Interviewer: The target is a bacterial glycosyl hydrolase family 32 N-terminal domain-containing protein.

Target sequence: MWYSAGEQYEPNAIGYAESSDGISWKKYAENPIFQADPKIEWEKHKAAGCQVFQKDGYFYMFYIGYHDEDYAQIGMARSKDGIRNWERSELNPIIAPDEGFDKSACYKPFTIFWDGKWMLWYNGRNGAPEQIGLAFHEGRDFEF

Starting minibinder: LNRFYKPPGLLDMKENGIELSEIMIFGSLIQIQRMVDASGSPELSPNAVRILDFLESQIDKADLSDDVRAEFRARLERIRNR

Folding the sequences together gives this model.
Amino acid sequence: MWYSAGEQYEPNAIGYAESSDGISWKKYAENPIFQADPKIEWEKHKAAGCQVFQKDGYFYMFYIGYHDEDYAQIGMARSKDGIRNWERSELNPIIAPDEGFDKSACYKPFTIFWDGKWMLWYNGRNGAPEQIGLAFHEGRDFEF
Amino acid sequence: LNRFYKPPGLLDMKENGIELSEIMIFGSLIQIQRMVDASGSPELSPNAVRILDFLESQIDKADLSDDVRAEFRARLERIRNR
Repeated sequence: MWYSAGEQYEPNAIGYAESSDGISWKKYAENPIFQADPKIEWEKHKAAGCQVFQKDGYFYMFYIGYHDEDYAQIGMARSKDGIRNWERSELNPIIAPDEGFDKSACYKPFTIFWDGKWMLWYNGRNGAPEQIGLAFHEGRDFEF
Repeated sequence: LNRFYKPPGLLDMKENGIELSEIMIFGSLIQIQRMVDASGSPELSPNAVRILDFLESQIDKADLSDDVRAEFRARLERIRNR
């Protein structure tokens, strides 16, 4: 299981844990497995909140990158084992704020793939209340 | 080239050929219900209304049995009238 661990690894991180029974969880000894890269402007402050799935021999992660405490965007990365050597997409950020309801942040990604289409649900912020965002991708494959 | 397209409105969703299968409509109804419930707001946001209108059009035109179409409409209306 991949989880957001911001307070444990302030201000930046995603960890991994395993369970055989779904009740008792053992954290990976070398957490965090993914952190914000301070050289990458759009995510330099923090990496948090993720969805991980498997496709074509890779683990893919949609994650939140924070430029600062408030400004968030969504990126993608992949890894062969889902723990080490995460490679960021060169197209990141894949979801960025626009004018309107998500002008301040795009975060909490959740994707559904079926019948050749991807839907990406997210939270958009421009003041309060936050609104539901929805984005689409045609075809099963991603450019990376 | 971005991997995901954020449509600015309902007509743009149709013009980009976005048509949902039965299972995608069902998954979308479940997901928007979860997100609306999680908001804690008694009112639907403008964007939630726009997405529900899109799903309604998908329910109306998709290749669904009468029973499935009626069930999806009932779920959608339950979200609208919460």

Designer: Every structure and binding outcome here comes from computer prediction, not from an experiment.

Interviewer: The first candidate is Y5→Q + E19→R. In the binder's loops, Y5 pairs its backbone with target F136, and E19 grazes target K117. How does it fare?

Designer: It ranks lower than the start and has no reliable pose. Arginine might repel K117, but either swap could be responsible.

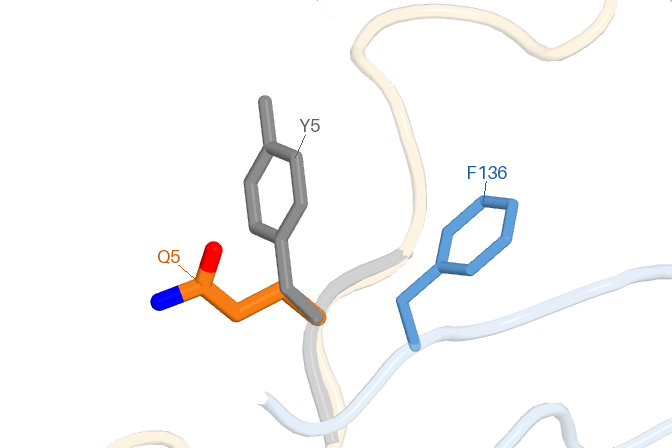
Y5→Q beside target F136, with the old side chain gray, the new one orange and target residues blue. These views use one predicted model apiece and draw its polar contacts as dashes; a bond that most other predictions lack is treated as absent in the text.

Interviewer: What about E19→D + N47→L? N47, in helix 3, rests against target F101 and Q131 and hydrogen-bonds with Q131 and the I132 backbone.

Designer: This underperforms the start in silico, and its placement is uncertain. Leucine's side chain cannot hydrogen-bond, which may matter, though shortening E19 could also contribute.

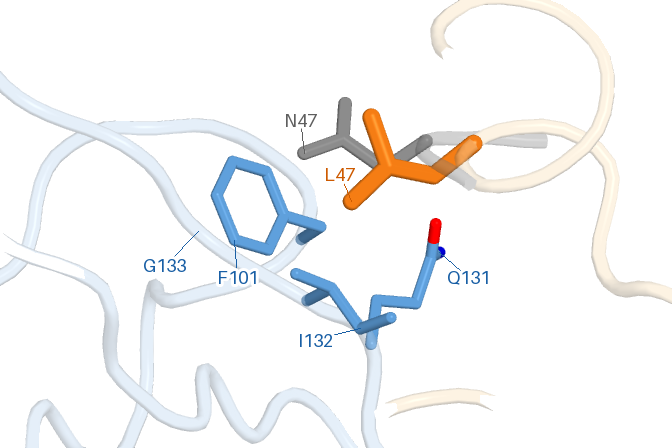
N47→L, overlaid on the earlier pose, with target F101, Q131, I132 and G133.

Interviewer: Next is E19→K + L20→I + S45→P. Loop residues L20 and S45 respectively brush target M119 and lean on target Q131.

Designer: It ranks lower, again without a dependable pose, so the start remains the running best. All these candidates alter E19, but never alone, so its role is unclear.

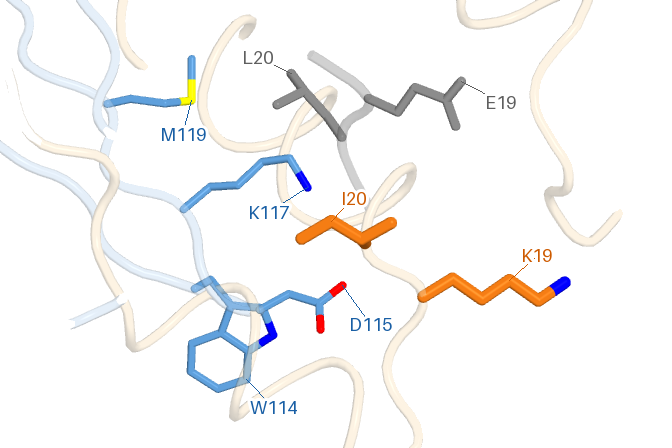
L20→I + E19→K, overlaid on the earlier pose, with target W114, D115, K117 and M119.

Interviewer: And L1→R + Y5→I? L1 only skims target L91 and E143, while Y5 has that backbone pairing.

Designer: It ranks about level and is not kept. R1 still skims L91, and I5 preserves the pairing with F136. Backbone hydrogen bonds need no aromatic ring, which probably explains the tolerance.

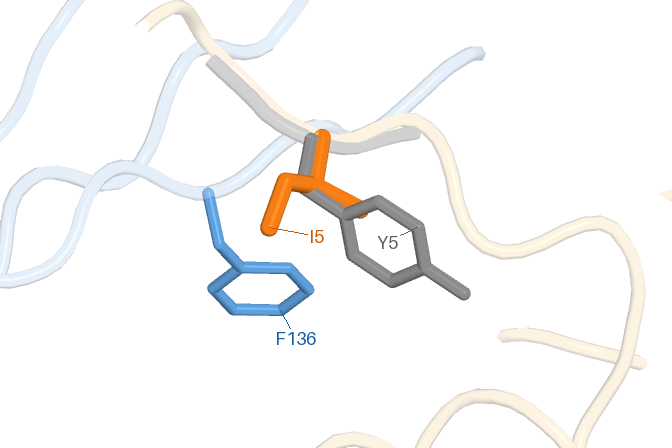
Y5→I beside target F136.

Interviewer: Now D12→E + I23→E. D12, in helix 1, has no consistent target contact, and I23, in helix 2, lies against target W114.

Designer: This outperforms the start in silico by a wide margin and becomes the running best. E23 hydrogen-bonds to W114 and contacts target M119, while E12 grazes target Q131. Glutamate can accept a bond from tryptophan's ring NH while its carbon stem packs nearby.

The binder also shifts. Its M13 and I18 leave target F136, but P7 reaches target L134 and L10 pairs its backbone with target I132. That new seating may explain the gain, though I cannot divide credit between the swaps.

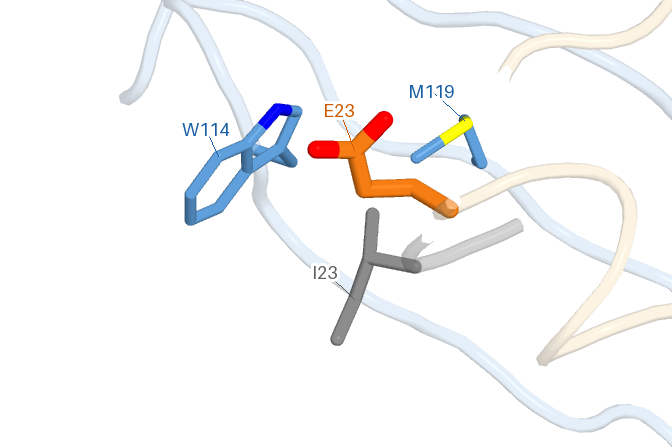
I23→E with target W114 and M119, the old binder overlaid on the new pose.

Interviewer: From there, what does E23→Q + I30→V do? E23 has those W114 and M119 contacts, and I30, also in helix 2, sits against target F110.

Designer: It ranks far lower. Q23 keeps the W114 hydrogen bond but loses M119, and the shorter V30 no longer reaches F110. The pose moves, undoing binder L10's pairing with I132. Apparently a bond to W114 alone cannot hold that arrangement.

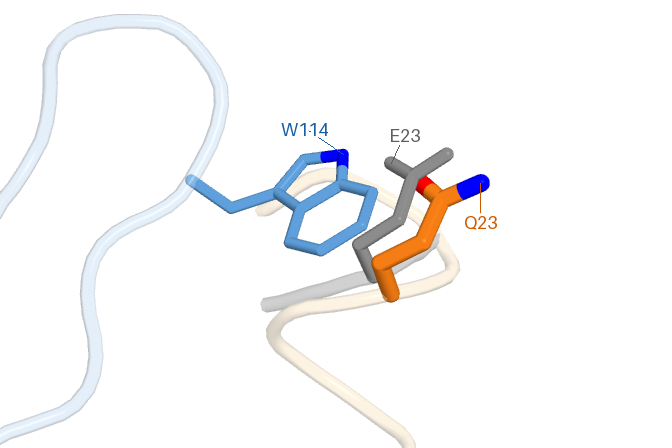
E23→Q beside target W114, the old binder overlaid on the new pose.

Interviewer: Consider P7→E + E23→T + I51→K. Besides E23's contacts, loop residue P7 touches target L134 and F136, and I51, in helix 3, touches target Q131 and I132.

Designer: The candidate underperforms badly in silico. E7 gains a backbone pairing with L134, and K51 bonds to the target's E130 backbone. However, T23 lacks the W114 bond, and K51 leaves I132. Putting charges beside hydrophobic strand residues may cost more than the new bonds return.

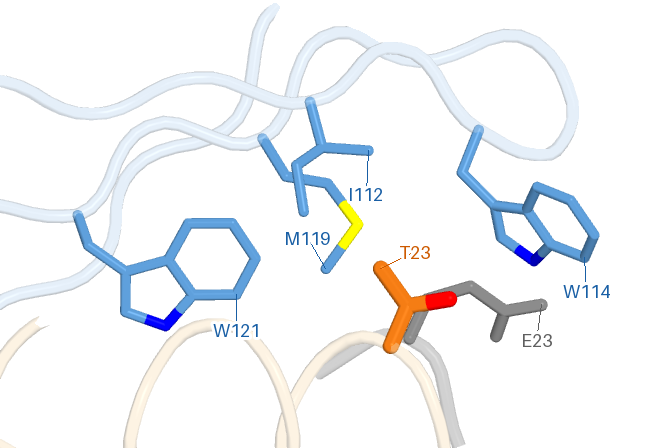
E23→T with target I112, W114, M119 and W121.

Interviewer: How about G9→L + P46→V? Loop residue G9 lightly touches target F101 and Q131 through G133. P46, in helix 3, grazes target P129.

Designer: It ranks much lower, with no trustworthy pose. Leucine may be too bulky where the loop runs close to the target strand, or losing proline may disturb the start of helix 3.

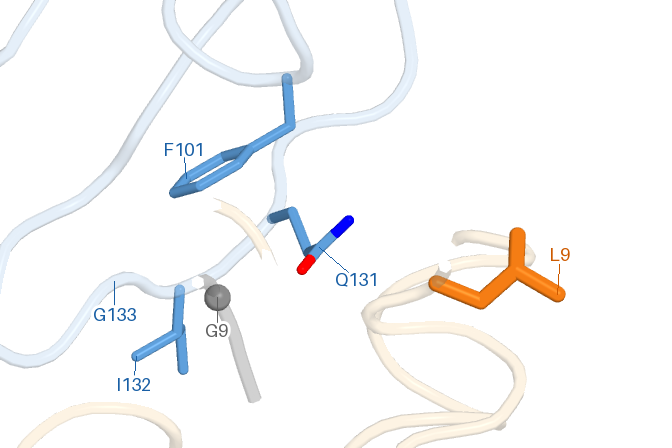
G9→L, overlaid on the earlier pose, with target F101, Q131, I132 and G133.

Interviewer: Then comes P7→Y + E12→G + A38→K. P7 rests on target L134 and F136, E12 brushes target Q131, and A38, in helix 2, brushes target K108.

Designer: This falls far lower in the ranking and cannot be placed reliably. Tyrosine could crowd the strand, glycine could loosen helix 1, and lysine could repel K108. These remain guesses.

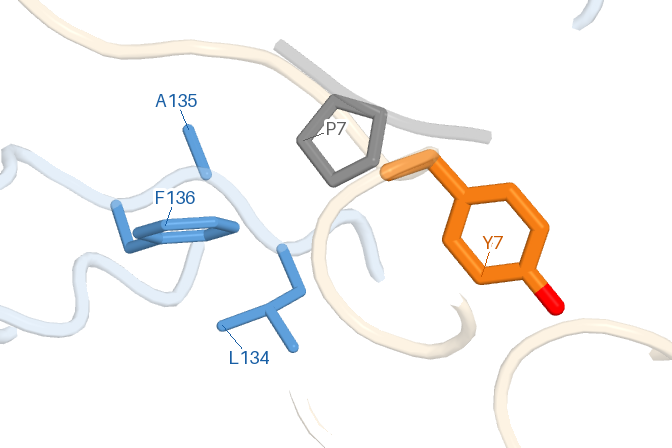
P7→Y with target L134, A135 and F136.

Interviewer: What happens with N2→L + K6→E? In the opening loop, N2 touches target I94. K6 lies against target I95 and Y122, bonds to the A96 backbone and forms salt bridges with D98 and D102.

Designer: It underperforms the running best in silico. The pose shifts, and L2 only skims target F136 and H137. E6 loses the salt bridges and puts a negative charge near D98. Repulsion is a likely cause, although N2 changes too.

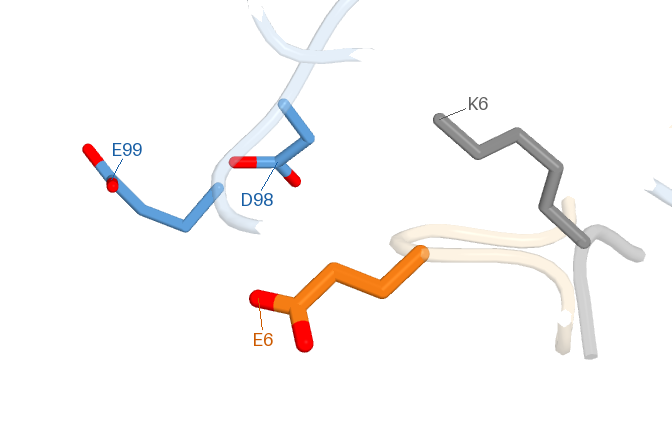
K6→E with target D98 and E99, the old binder overlaid on the new pose.

Interviewer: And Y5→E + E23→I? Y5 pairs with target F136, and E23 holds target W114 and M119.

Designer: The ranking is far lower. E5 keeps the backbone pairing, but I23 touches only W114. Binder I18 returns to F136 and L10 loses I132, much as at the start. This suggests position 23 helps set the pose, though E5 may add its own penalty.

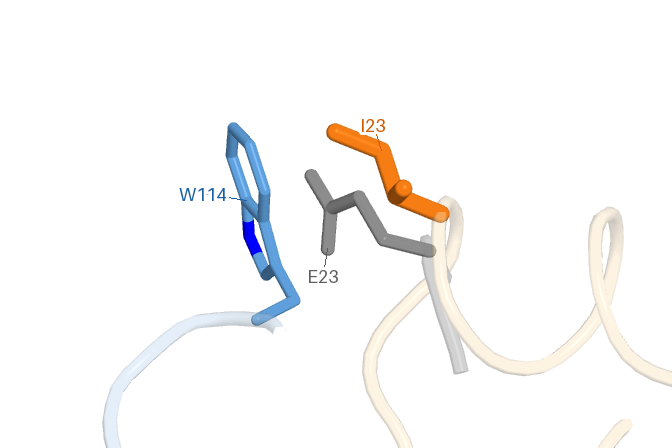
E23→I beside target W114, the old binder overlaid on the new pose.

Interviewer: Take R3→K + L11→I + I32→G. Loop residue R3 touches target L91 and forms a salt bridge with E143. L11, in helix 1, contacts and bonds to target Q131, and I32, in helix 2, lies on target I132.

Designer: It underperforms heavily in silico, leaving no credible pose. The first two swaps are conservative, so I suspect glycine, which removes a hydrophobic side chain and tends to destabilize helices.

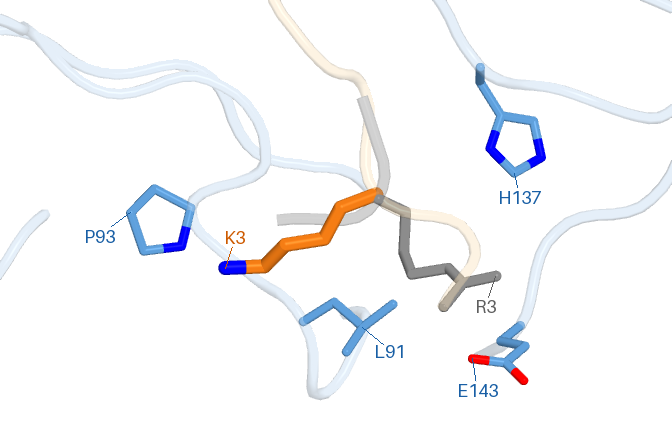
R3→K with target L91, P93, H137 and E143.

Interviewer: What of F4→E + E12→I + R34→K? Loop residue F4 sits among target F62, I94, I95, W118, L120, A135, F136, H137 and F142. E12 grazes target Q131, and R34, in helix 2, bonds to the target's P109 backbone.

Designer: This ranks far lower, and the pose is unresolved. Burying a charge in that largely hydrophobic pocket is the most plausible problem, though the other swaps may contribute.

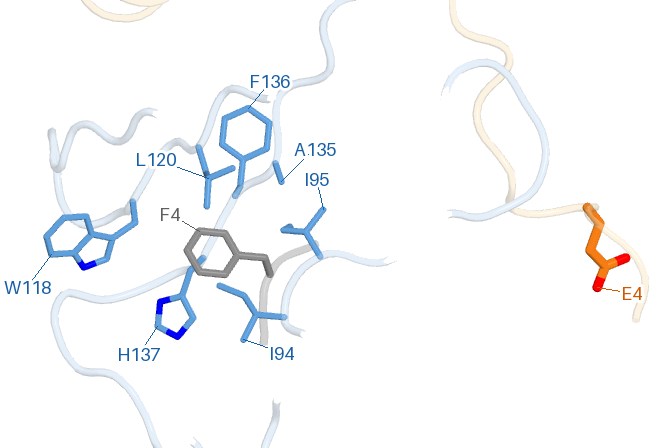
F4→E, overlaid on the earlier pose, with target I94, I95, W118, L120, A135, F136 and H137.

Interviewer: Next, R3→Y + G27→A. R3 has its salt bridge to target E143, and G27, in helix 2, lightly touches target F110, I112 and W121.

Designer: It ranks much lower. Y3 contacts target L91, I94 and H137 and pairs with I94's backbone, while A27 presses on F110 and W121. The salt bridge disappears, as does binder M24's contact with target L134. Those losses or crowding at position 27 might matter, but the contacts give no clear explanation.

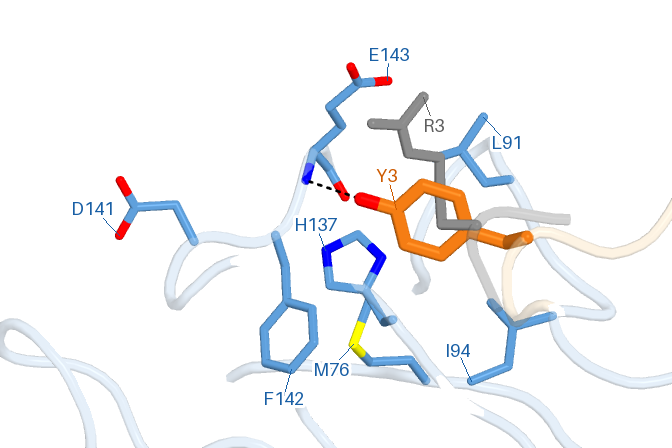
R3→Y with target M76, L91, I94, H137, D141, F142 and E143.

Interviewer: How does L1→S + G9→S + E22→P do? L1 skims target L91, G9 skims target F101 and Q131 through G133, and E22, in helix 2, has no lasting target contact.

Designer: It ranks higher, and all three swaps carry forward. S1's backbone bonds to target H137. S9 rests on F101 and hydrogen-bonds to Q131, so a small polar group seems to fit where leucine may not. P22 stays off the target but could steady the start of its helix. No swap can claim the gain alone.

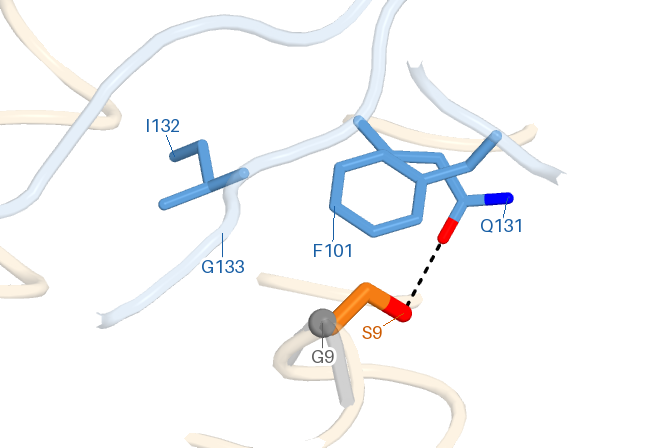
G9→S with target F101, Q131, I132 and G133.

Interviewer: Now F4→W + P7→L. F4 occupies the hydrophobic pocket, and P7 lies along target L134, A135 and F136.

Designer: The pair outperforms the running best in silico and replaces it. W4 meets the same pocket residues, perhaps filling the space more fully. L7 keeps proline's contacts and adds a backbone pairing with L134, since leucine has the backbone NH that proline lacks. E7 made that pairing too, so leucine's hydrophobic side chain may also count, although the accompanying swaps differ.

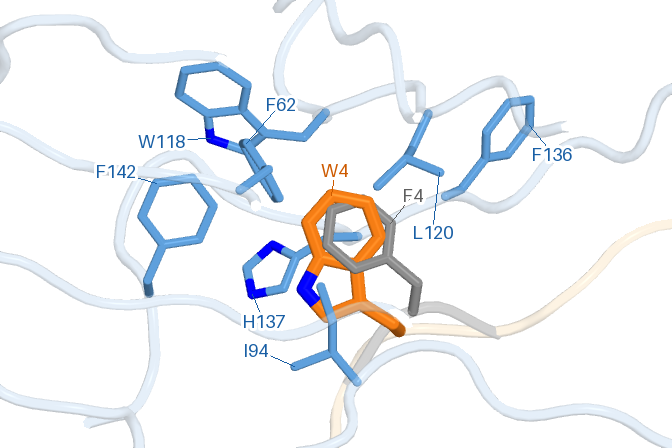
F4→W with target F62, I94, W118, L120, F136, H137 and F142.

Interviewer: And S1→A + E23→L? S1 now only brushes target L91 and E143, while E23 still bonds to target W114 and touches M119.

Designer: It ranks about the same and is not adopted. A1 skims L91. L23 gives up the hydrogen bond and M119 but lies against target I112 and W114. Hydrophobic packing may compensate, so neither the charge nor the bond looks essential.

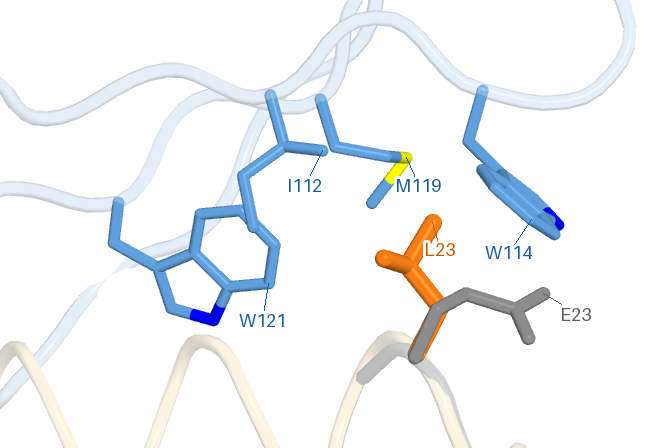
E23→L with target I112, W114, M119 and W121.

Interviewer: Which design is best overall?

Designer: The one carrying L1→S + F4→W + P7→L + G9→S + D12→E + E22→P + I23→E. It ranks far higher than the start, with a confidently predicted interface.

Final sequence: SNRWYKLPSLLEMKENGIELSPEMIFGSLIQIQRMVDASGSPELSPNAVRILDFLESQIDKADLSDDVRAEFRARLERIRNR

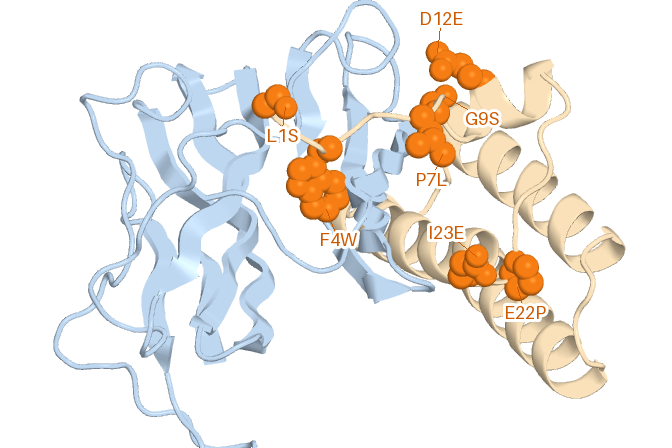
The final complex, with the target pale blue, the binder pale orange and side chains that differ from the start as orange spheres.

Interviewer: So what does this target want from a binder?

Designer: The predictions favor a large aromatic at binder position 4, in the pocket around target W118 and L120, flanked by R3 facing target E143 and K6 facing target D98 and D102. They favor backbone pairing from binder positions 5, 7 and 10 to target F136, L134 and I132, with leucine at 7 and a small residue such as serine at 9.

In helix 2, they favor glutamate at 23 against target W114, with leucine a comparable option. Binder I30 covers target F110, and binder I32 and I51 cover target I132.

They disfavor candidates with acids at binder positions 4 or 6, bulk at 9, glycine at 32, or isoleucine, threonine or glutamine at 23. Because every swap comes in a combination, these preferences are inferences.